Engineer: The target is YoeB, a putative mRNA interferase from Bacteroidota: MEVVYKEKALKDLLYWKKSGDLNAQHKISKLVYDIQLHPKTGLGKPEELKYELSGLWSRKIDKKNRLIYEIHKDCIHILSMLGHYSDK

The starting design is an 80-residue minibinder: DKKKKKKKKLLKKIEKKMKKIKKLDPEEKSEVLIELIILMVELLKVDKDPSFFEFSVDDNIYVYVPYNDDDDEEVEVRVR

The two are predicted to dock like this:
């Protein structure tokens, strides 16, 4: 299954590298791998989002951060991986 | 100049990881692939002269990093 990293997700990857948080970086790689195998189940408490975020999915990176993605027929779009969708 | 030195260092790191990834199991490949994507994005920040990057890691994994002349167009990376 093809994985597409959108621009925000690429900026977030750079953030994580500069942060030096190796646990978060490792978790992100595991989440992306897991999403490719079973997009709706598995690691990180998969959750389908609602309302203005309807159609998007979430996986937990840590207490404050989520990986947000979109499931398409033949690919996964990684939209962001920094912050929480209910946070400011 | 400084840009050429940074580009050369990044390309060396990318080449080294591409050689490493061929020997890894699928989960380990995923982790190194993300590291490759980060290096490729850093390369774009240093030098935007190449309009399109395509790296073939093996028969089934390609990384595309499109050059964007227009600030309005989004940069993305595709991994097959």
């Amino acid at each position: 299954m093809e994985v597409v990293y959108k621009e925000k997700a690429l900026k977030d990857l750079l953030y994580w590298k500069k942060s030096g948080d190796l646990n978060a970086q490792h978790k992100i790689s595991k989440l992306v791998y897991d999403i490719q195998l079973h997009p709706k189940t598995g690691l990180g408490k998969p959750e389908e989002l609602k309302y203005e975020l309807s159609g998007l999915w979430s996986r937990k990176i840590d207490k404050k951060n989520r990986l947000i993605y979109e499931i398409h027929k033949d690919c996964i779009h990684i939209l962001s991986m920094l912050g929480h969708y209910s946070d400011k | 100049d400084k840009k050429k030195k940074k580009k050369k260092k990044l390309l060396k790191k990318i080449e080294k990881k591409m050689k490493k990834i061929k020997k890894l199991d699928p989960e380990e490949k995923s982790e190194v692939l993300i590291e490759l994507i980060i290096l490729m994005v850093e390369l774009l920040k240093v030098d935007k002269d190449p309009s399109f990057f395509e790296f073939s890691v093996d028969d089934n994994i390609y990384v595309y990093v499109p050059y964007n002349d227009d600030d309005d167009e989004e940069v993305e990376v595709r991994v097959r």

How does it sit?

Analyst: All structures and binding effects here are computed predictions, with no experimental measurements behind them. The binder's third strand pairs with the target's N-terminal strand, with backbone hydrogen bonds joining binder V75, V77 and V79 to target E7, Y5 and V3. Binder E76 and R78 add salt bridges to target K6 and E2. The binder's second helix lies alongside, running from target Y33 and S29 to a hydrophobic patch of Y5, L10, L13 and L14.

Engineer: With that design as the parent, what does E76G/V79A do?

Analyst: It is strongly disfavored by the calculation and is not kept. In the parent, E76 lies against target V4 and pairs with K6, while V79 rests on target Y5. The mutant has no reliable placement. Trimming both side chains may undermine the strand, but their effects cannot be separated here.

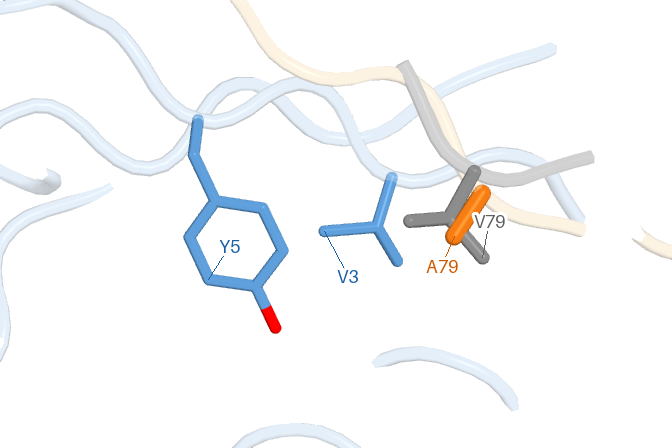
V79A is shown near target V3 and Y5, with the old side chain gray, the new one orange and target residues blue. Here and below, any dashes link polar atoms that lie close in one sampled model; the description keeps to bonds found in a majority of the models.

Engineer: What about I34L, in the second helix?

Analyst: Predicted binding is about the same. Leucine keeps isoleucine's contacts with target I28 and S29 and also reaches Y5, while binder E27 gains a salt bridge to target K30. The added contacts bring no clear benefit, so I34 stays.

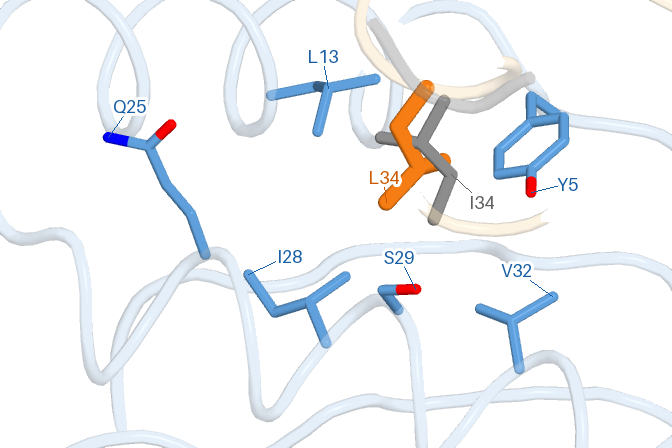
I34L is shown among target Y5, I28 and S29.

Engineer: And E74D, in the loop before the third strand?

Analyst: The calculation is indifferent to it. Binder E74 lies against target E7, putting like charges together. The shorter aspartate only grazes E7, perhaps giving up packing as it eases repulsion. The parent is unchanged.

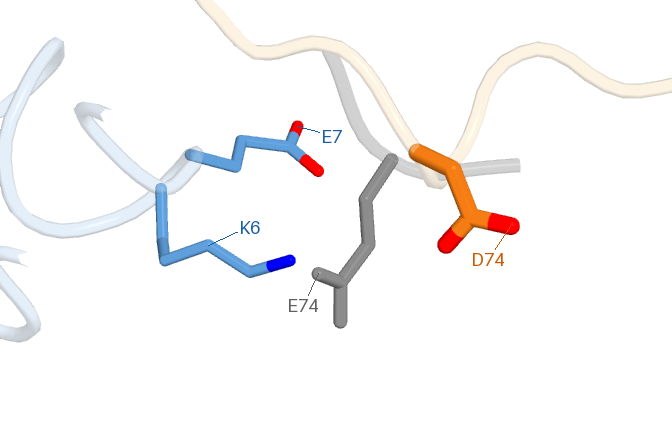
E74D is shown beside target K6 and E7.

Engineer: How does E76G fare alone?

Analyst: It is predicted to impair binding and is dropped. Glycine has no side chain to cover target V4 or pair with K6, and its flexibility may loosen the strand. That is an inference, since the mutant's position on the target is uncertain.

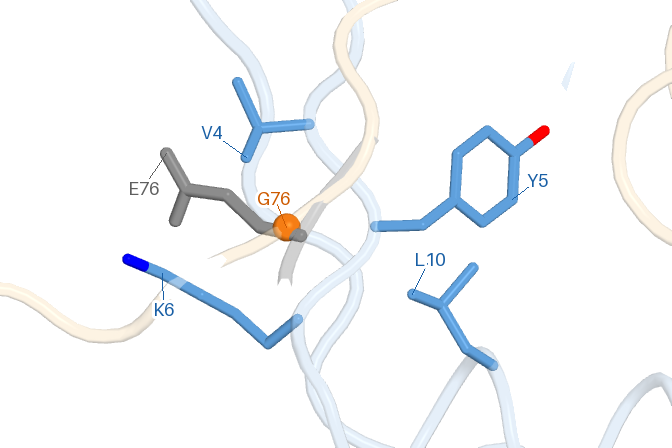
E76G is shown with target V4, Y5 and K6.

Engineer: What happens with E27V/I37L?

Analyst: The calculation heavily disfavors it. These helix positions meet target Y33 and Y5, respectively, in the parent, and the mutant yields no dependable complex. Either the lost charge or the altered branching could be responsible, and neither substitution is kept.

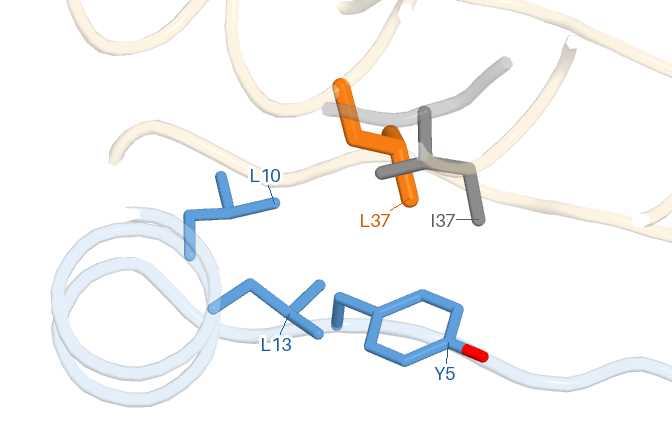
I37L is shown near target Y5, L10 and L13.

Engineer: What does E74N do?

Analyst: It leaves predicted binding essentially unchanged. Asparagine removes the negative charge beside target E7 and, like aspartate, hardly reaches it. This suggests that the repulsion costs little overall, and the parent keeps E74.

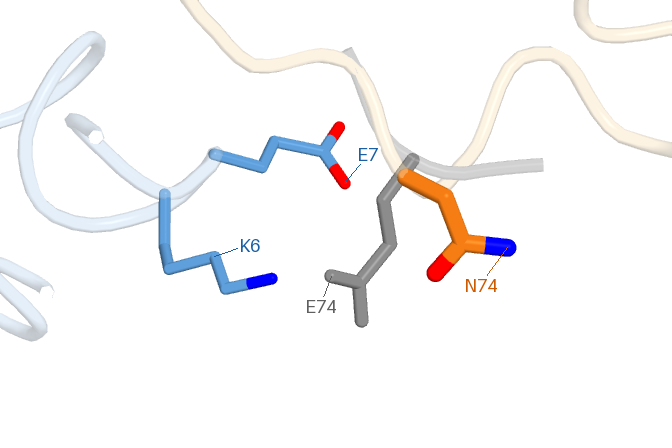
E74N is shown beside target K6 and E7.

Engineer: And V41T, further along the helix?

Analyst: It is predicted to improve binding and becomes the parent. Valine touches target L10 and L14, whereas threonine, similar in shape but carrying a hydroxyl, retains only L14. Elsewhere, Y64 in the binder's second strand gains a hydrogen bond to target E2. That may contribute, but the local contacts do not explain the gain.

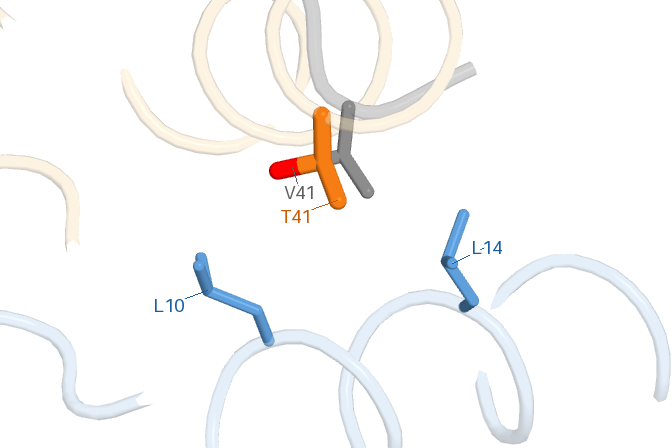
V41T is shown with target L10 and L14.

Engineer: On this parent, what does V79A do alone?

Analyst: It is predicted to impair binding severely, so valine stays. Here V79 makes a backbone hydrogen bond with target V3, and the mutant cannot be placed reliably. Alanine has the same backbone groups, so valine's shape or its preference for strands probably supports the pairing.

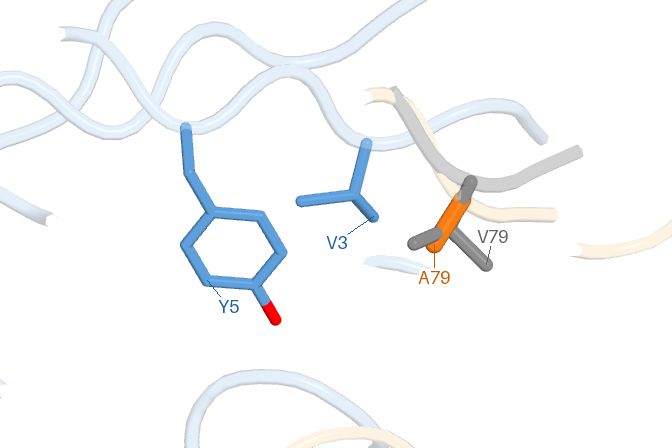
V79A is shown near target V3 and Y5.

Engineer: What about E76M/V77A?

Analyst: That pair is strongly disfavored by the calculation and set aside. Methionine cannot make E76's salt bridge to target K6. Alanine shortens V77, which rests on target L10 while its backbone pairs with Y5. No trustworthy arrangement emerges, and either loss could matter.

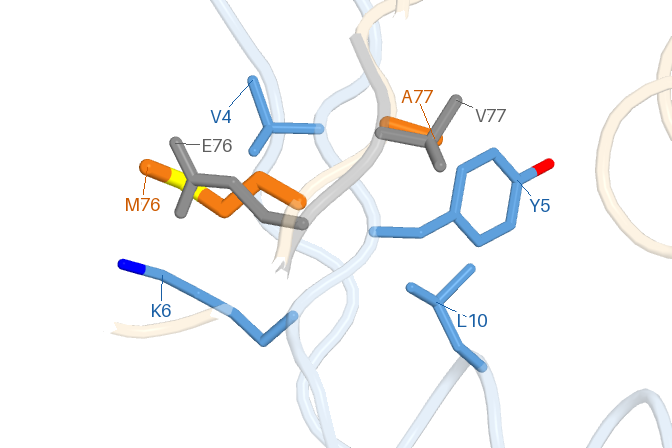
E76M/V77A is shown with target V4, Y5, K6 and L10.

Engineer: How does I34L behave with T41 present?

Analyst: The calculation again has no real preference. Leucine adds target Y5 and L13 to the existing I28 and S29 contacts, and binder I37 also reaches L13. Touching more residues need not mean a better fit, and I34 remains.

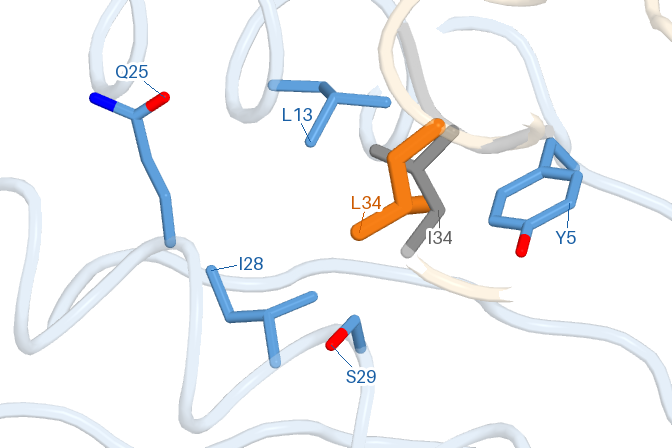
I34L is shown among target Y5, L13, I28 and S29.

Engineer: And I37V?

Analyst: This one is favored by the calculation and joins V41T in the parent. Valine is one carbon smaller but keeps the branching near the backbone and the contact with target Y5. A hydrogen bond to target S29 is lost from binder S30, and one is gained from binder E31. The smaller side chain may let the helix settle differently.

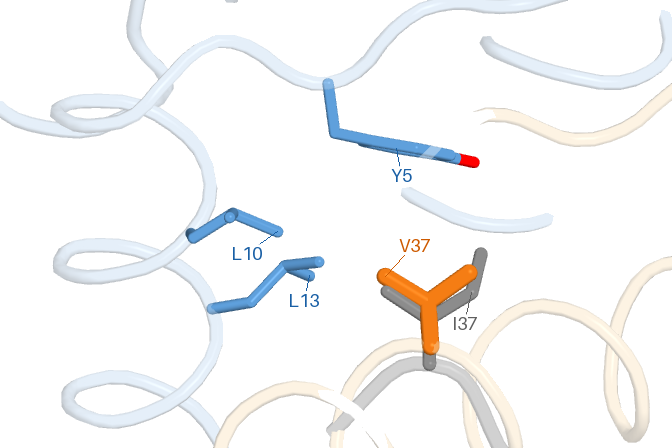
I37V is shown near target Y5, L10 and L13.

Engineer: What comes of V37M/E42A?

Analyst: It is predicted to impair binding greatly, and the parent stands. Binder V37 sits on target Y5 and binder E42 on target L14, while the mutant finds no convincing position. Methionine may crowd the patch, or alanine may leave L14 less covered, but the pair does not tell us which.

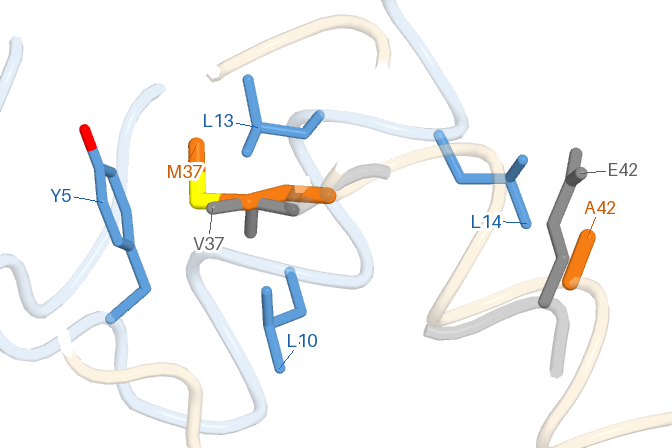
V37M/E42A is shown with target Y5, L10, L13 and L14.

Engineer: What about E31D?

Analyst: Predicted binding holds about level. Glutamate touches and hydrogen-bonds to target S29, while aspartate bonds to both H26 and S29. Binder S30 gains contact with target S29, and binder I34 trades target L13 for Y5, but binder P26 and E27 lose target Y33. These changes may cancel out, and E31 stays.

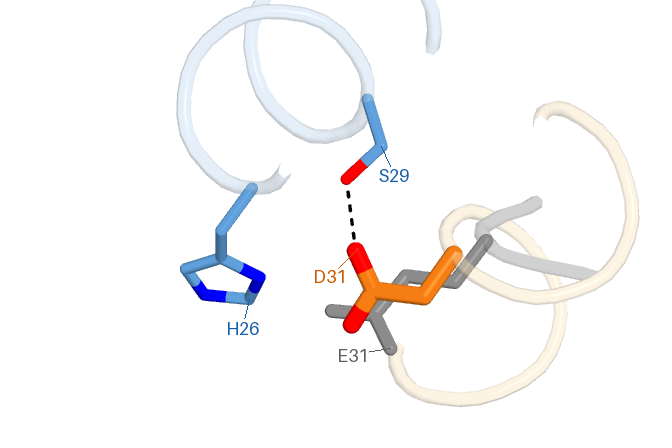
E31D is shown beside target H26 and S29.

Engineer: What does V79R do?

Analyst: It is strongly disfavored by the calculation and is dropped. The parent's V79 pairs through its backbone with target V3, and it is unclear where the mutant would sit. As with alanine, losing a branched, strand-friendly side chain may unsettle the pairing.

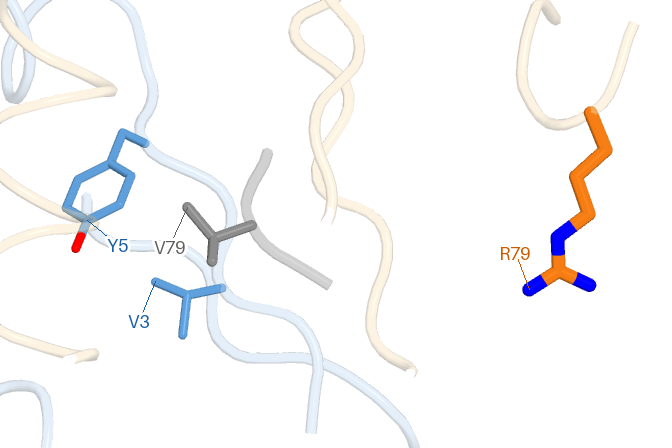
V79R is shown near target V3 and Y5, with the mutant laid onto the parent's pose.

Engineer: And P26L/Y64W, in the second helix and second strand?

Analyst: The calculation disfavors the pair, so neither is kept. Proline rests against target Y33, which leucine only brushes. Tryptophan lacks tyrosine's hydroxyl, loses the hydrogen bond to target E2 and finds no stable contact in its place. Binder E74 also stops packing against target E7. Either substitution could account for the decline.

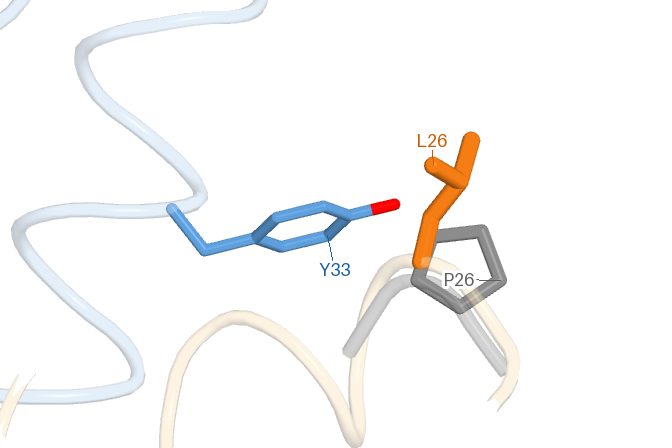
P26L is shown beside target Y33.

Engineer: How does V75I/E76R fare?

Analyst: It is predicted to improve binding and becomes the parent. The strand pairing slides by two residues. Where V75 pairs with target E7, I75 pairs with Y5 and covers L10, leaving binder E73 to pair with target E7. R76 still touches target V4, but its salt bridge is to E2 instead of K6. Binder D72 replaces E74 as the like charge near target E7, and the helix loses E31's bond to target S29 and I34's contact with target I28. Charge matching and hydrophobic packing could both encourage the shift, so neither substitution gets sole credit.

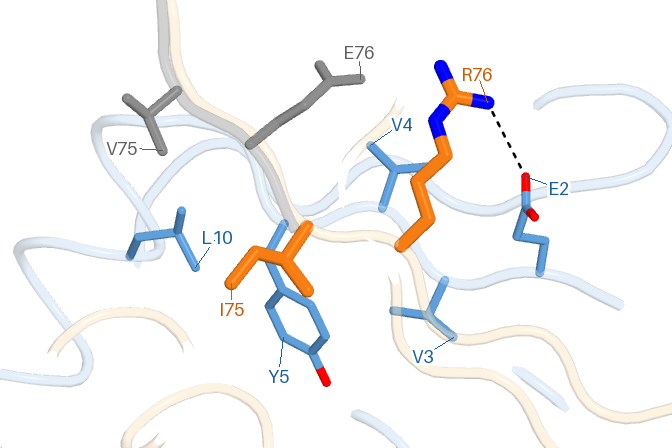
V75I/E76R is shown with target E2, V4, Y5 and L10, with the old binder laid onto the new pose.

Engineer: What does I34L do in this arrangement?

Analyst: It makes little difference to predicted binding, and I34 stays. Leucine keeps target L13 and S29, gives up V32 and adds Y5 and I28. Binder E31 regains its bond to target S29, and binder K45 reaches target L14. The site appears to accept either isomer.

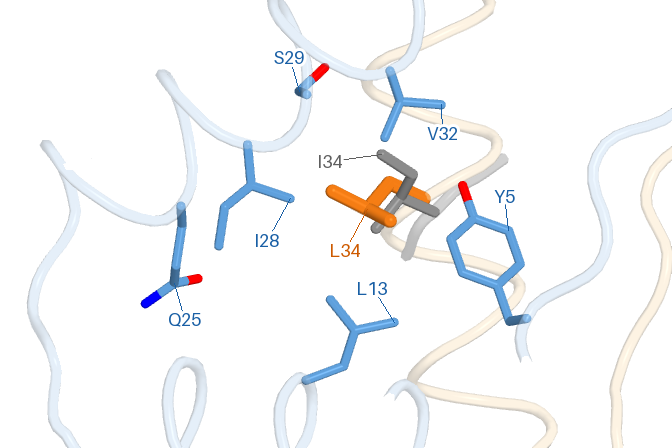
I34L is shown among target Y5, L13, I28, S29 and V32.

Engineer: Which design is best overall?

Analyst: I37V/V41T/V75I/E76R is strongly favored over the start and has a confidently predicted interface: DKKKKKKKKLLKKIEKKMKKIKKLDPEEKSEVLIELVILMTELLKVDKDPSFFEFSVDDNIYVYVPYNDDDDEEIRVRVR

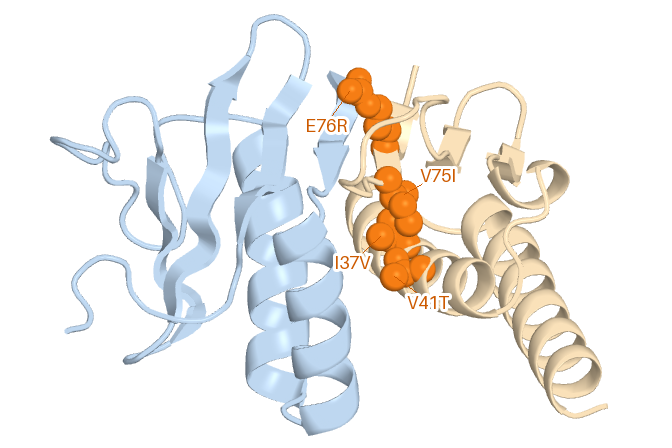
The final complex is shown with the target pale blue, the binder pale orange and the side chains that differ from the start as orange spheres.

Engineer: What does this target want from a binder?

Analyst: The predictions favor backbone pairing with target V3, Y5 and E7, supplied here by binder V77, I75 and E73. Branched hydrophobic side chains at binder 75 and 77 cover target L10 and Y5, while binder R76 and E74 complement target E2 and K6. Binder Y64 adds a hydrogen bond to target E2.

On the binder's helix, the predictions favor compact valine at 37 and threonine at 41, accept isoleucine or leucine at 34, and place I38 against target L13 and K17. They argue against glycine at 76 and alanine or arginine at 79, at least in the original strand pairing. Leucine or methionine at 37 and alanine at 77 also warrant caution, though each is disfavored only as part of a pair.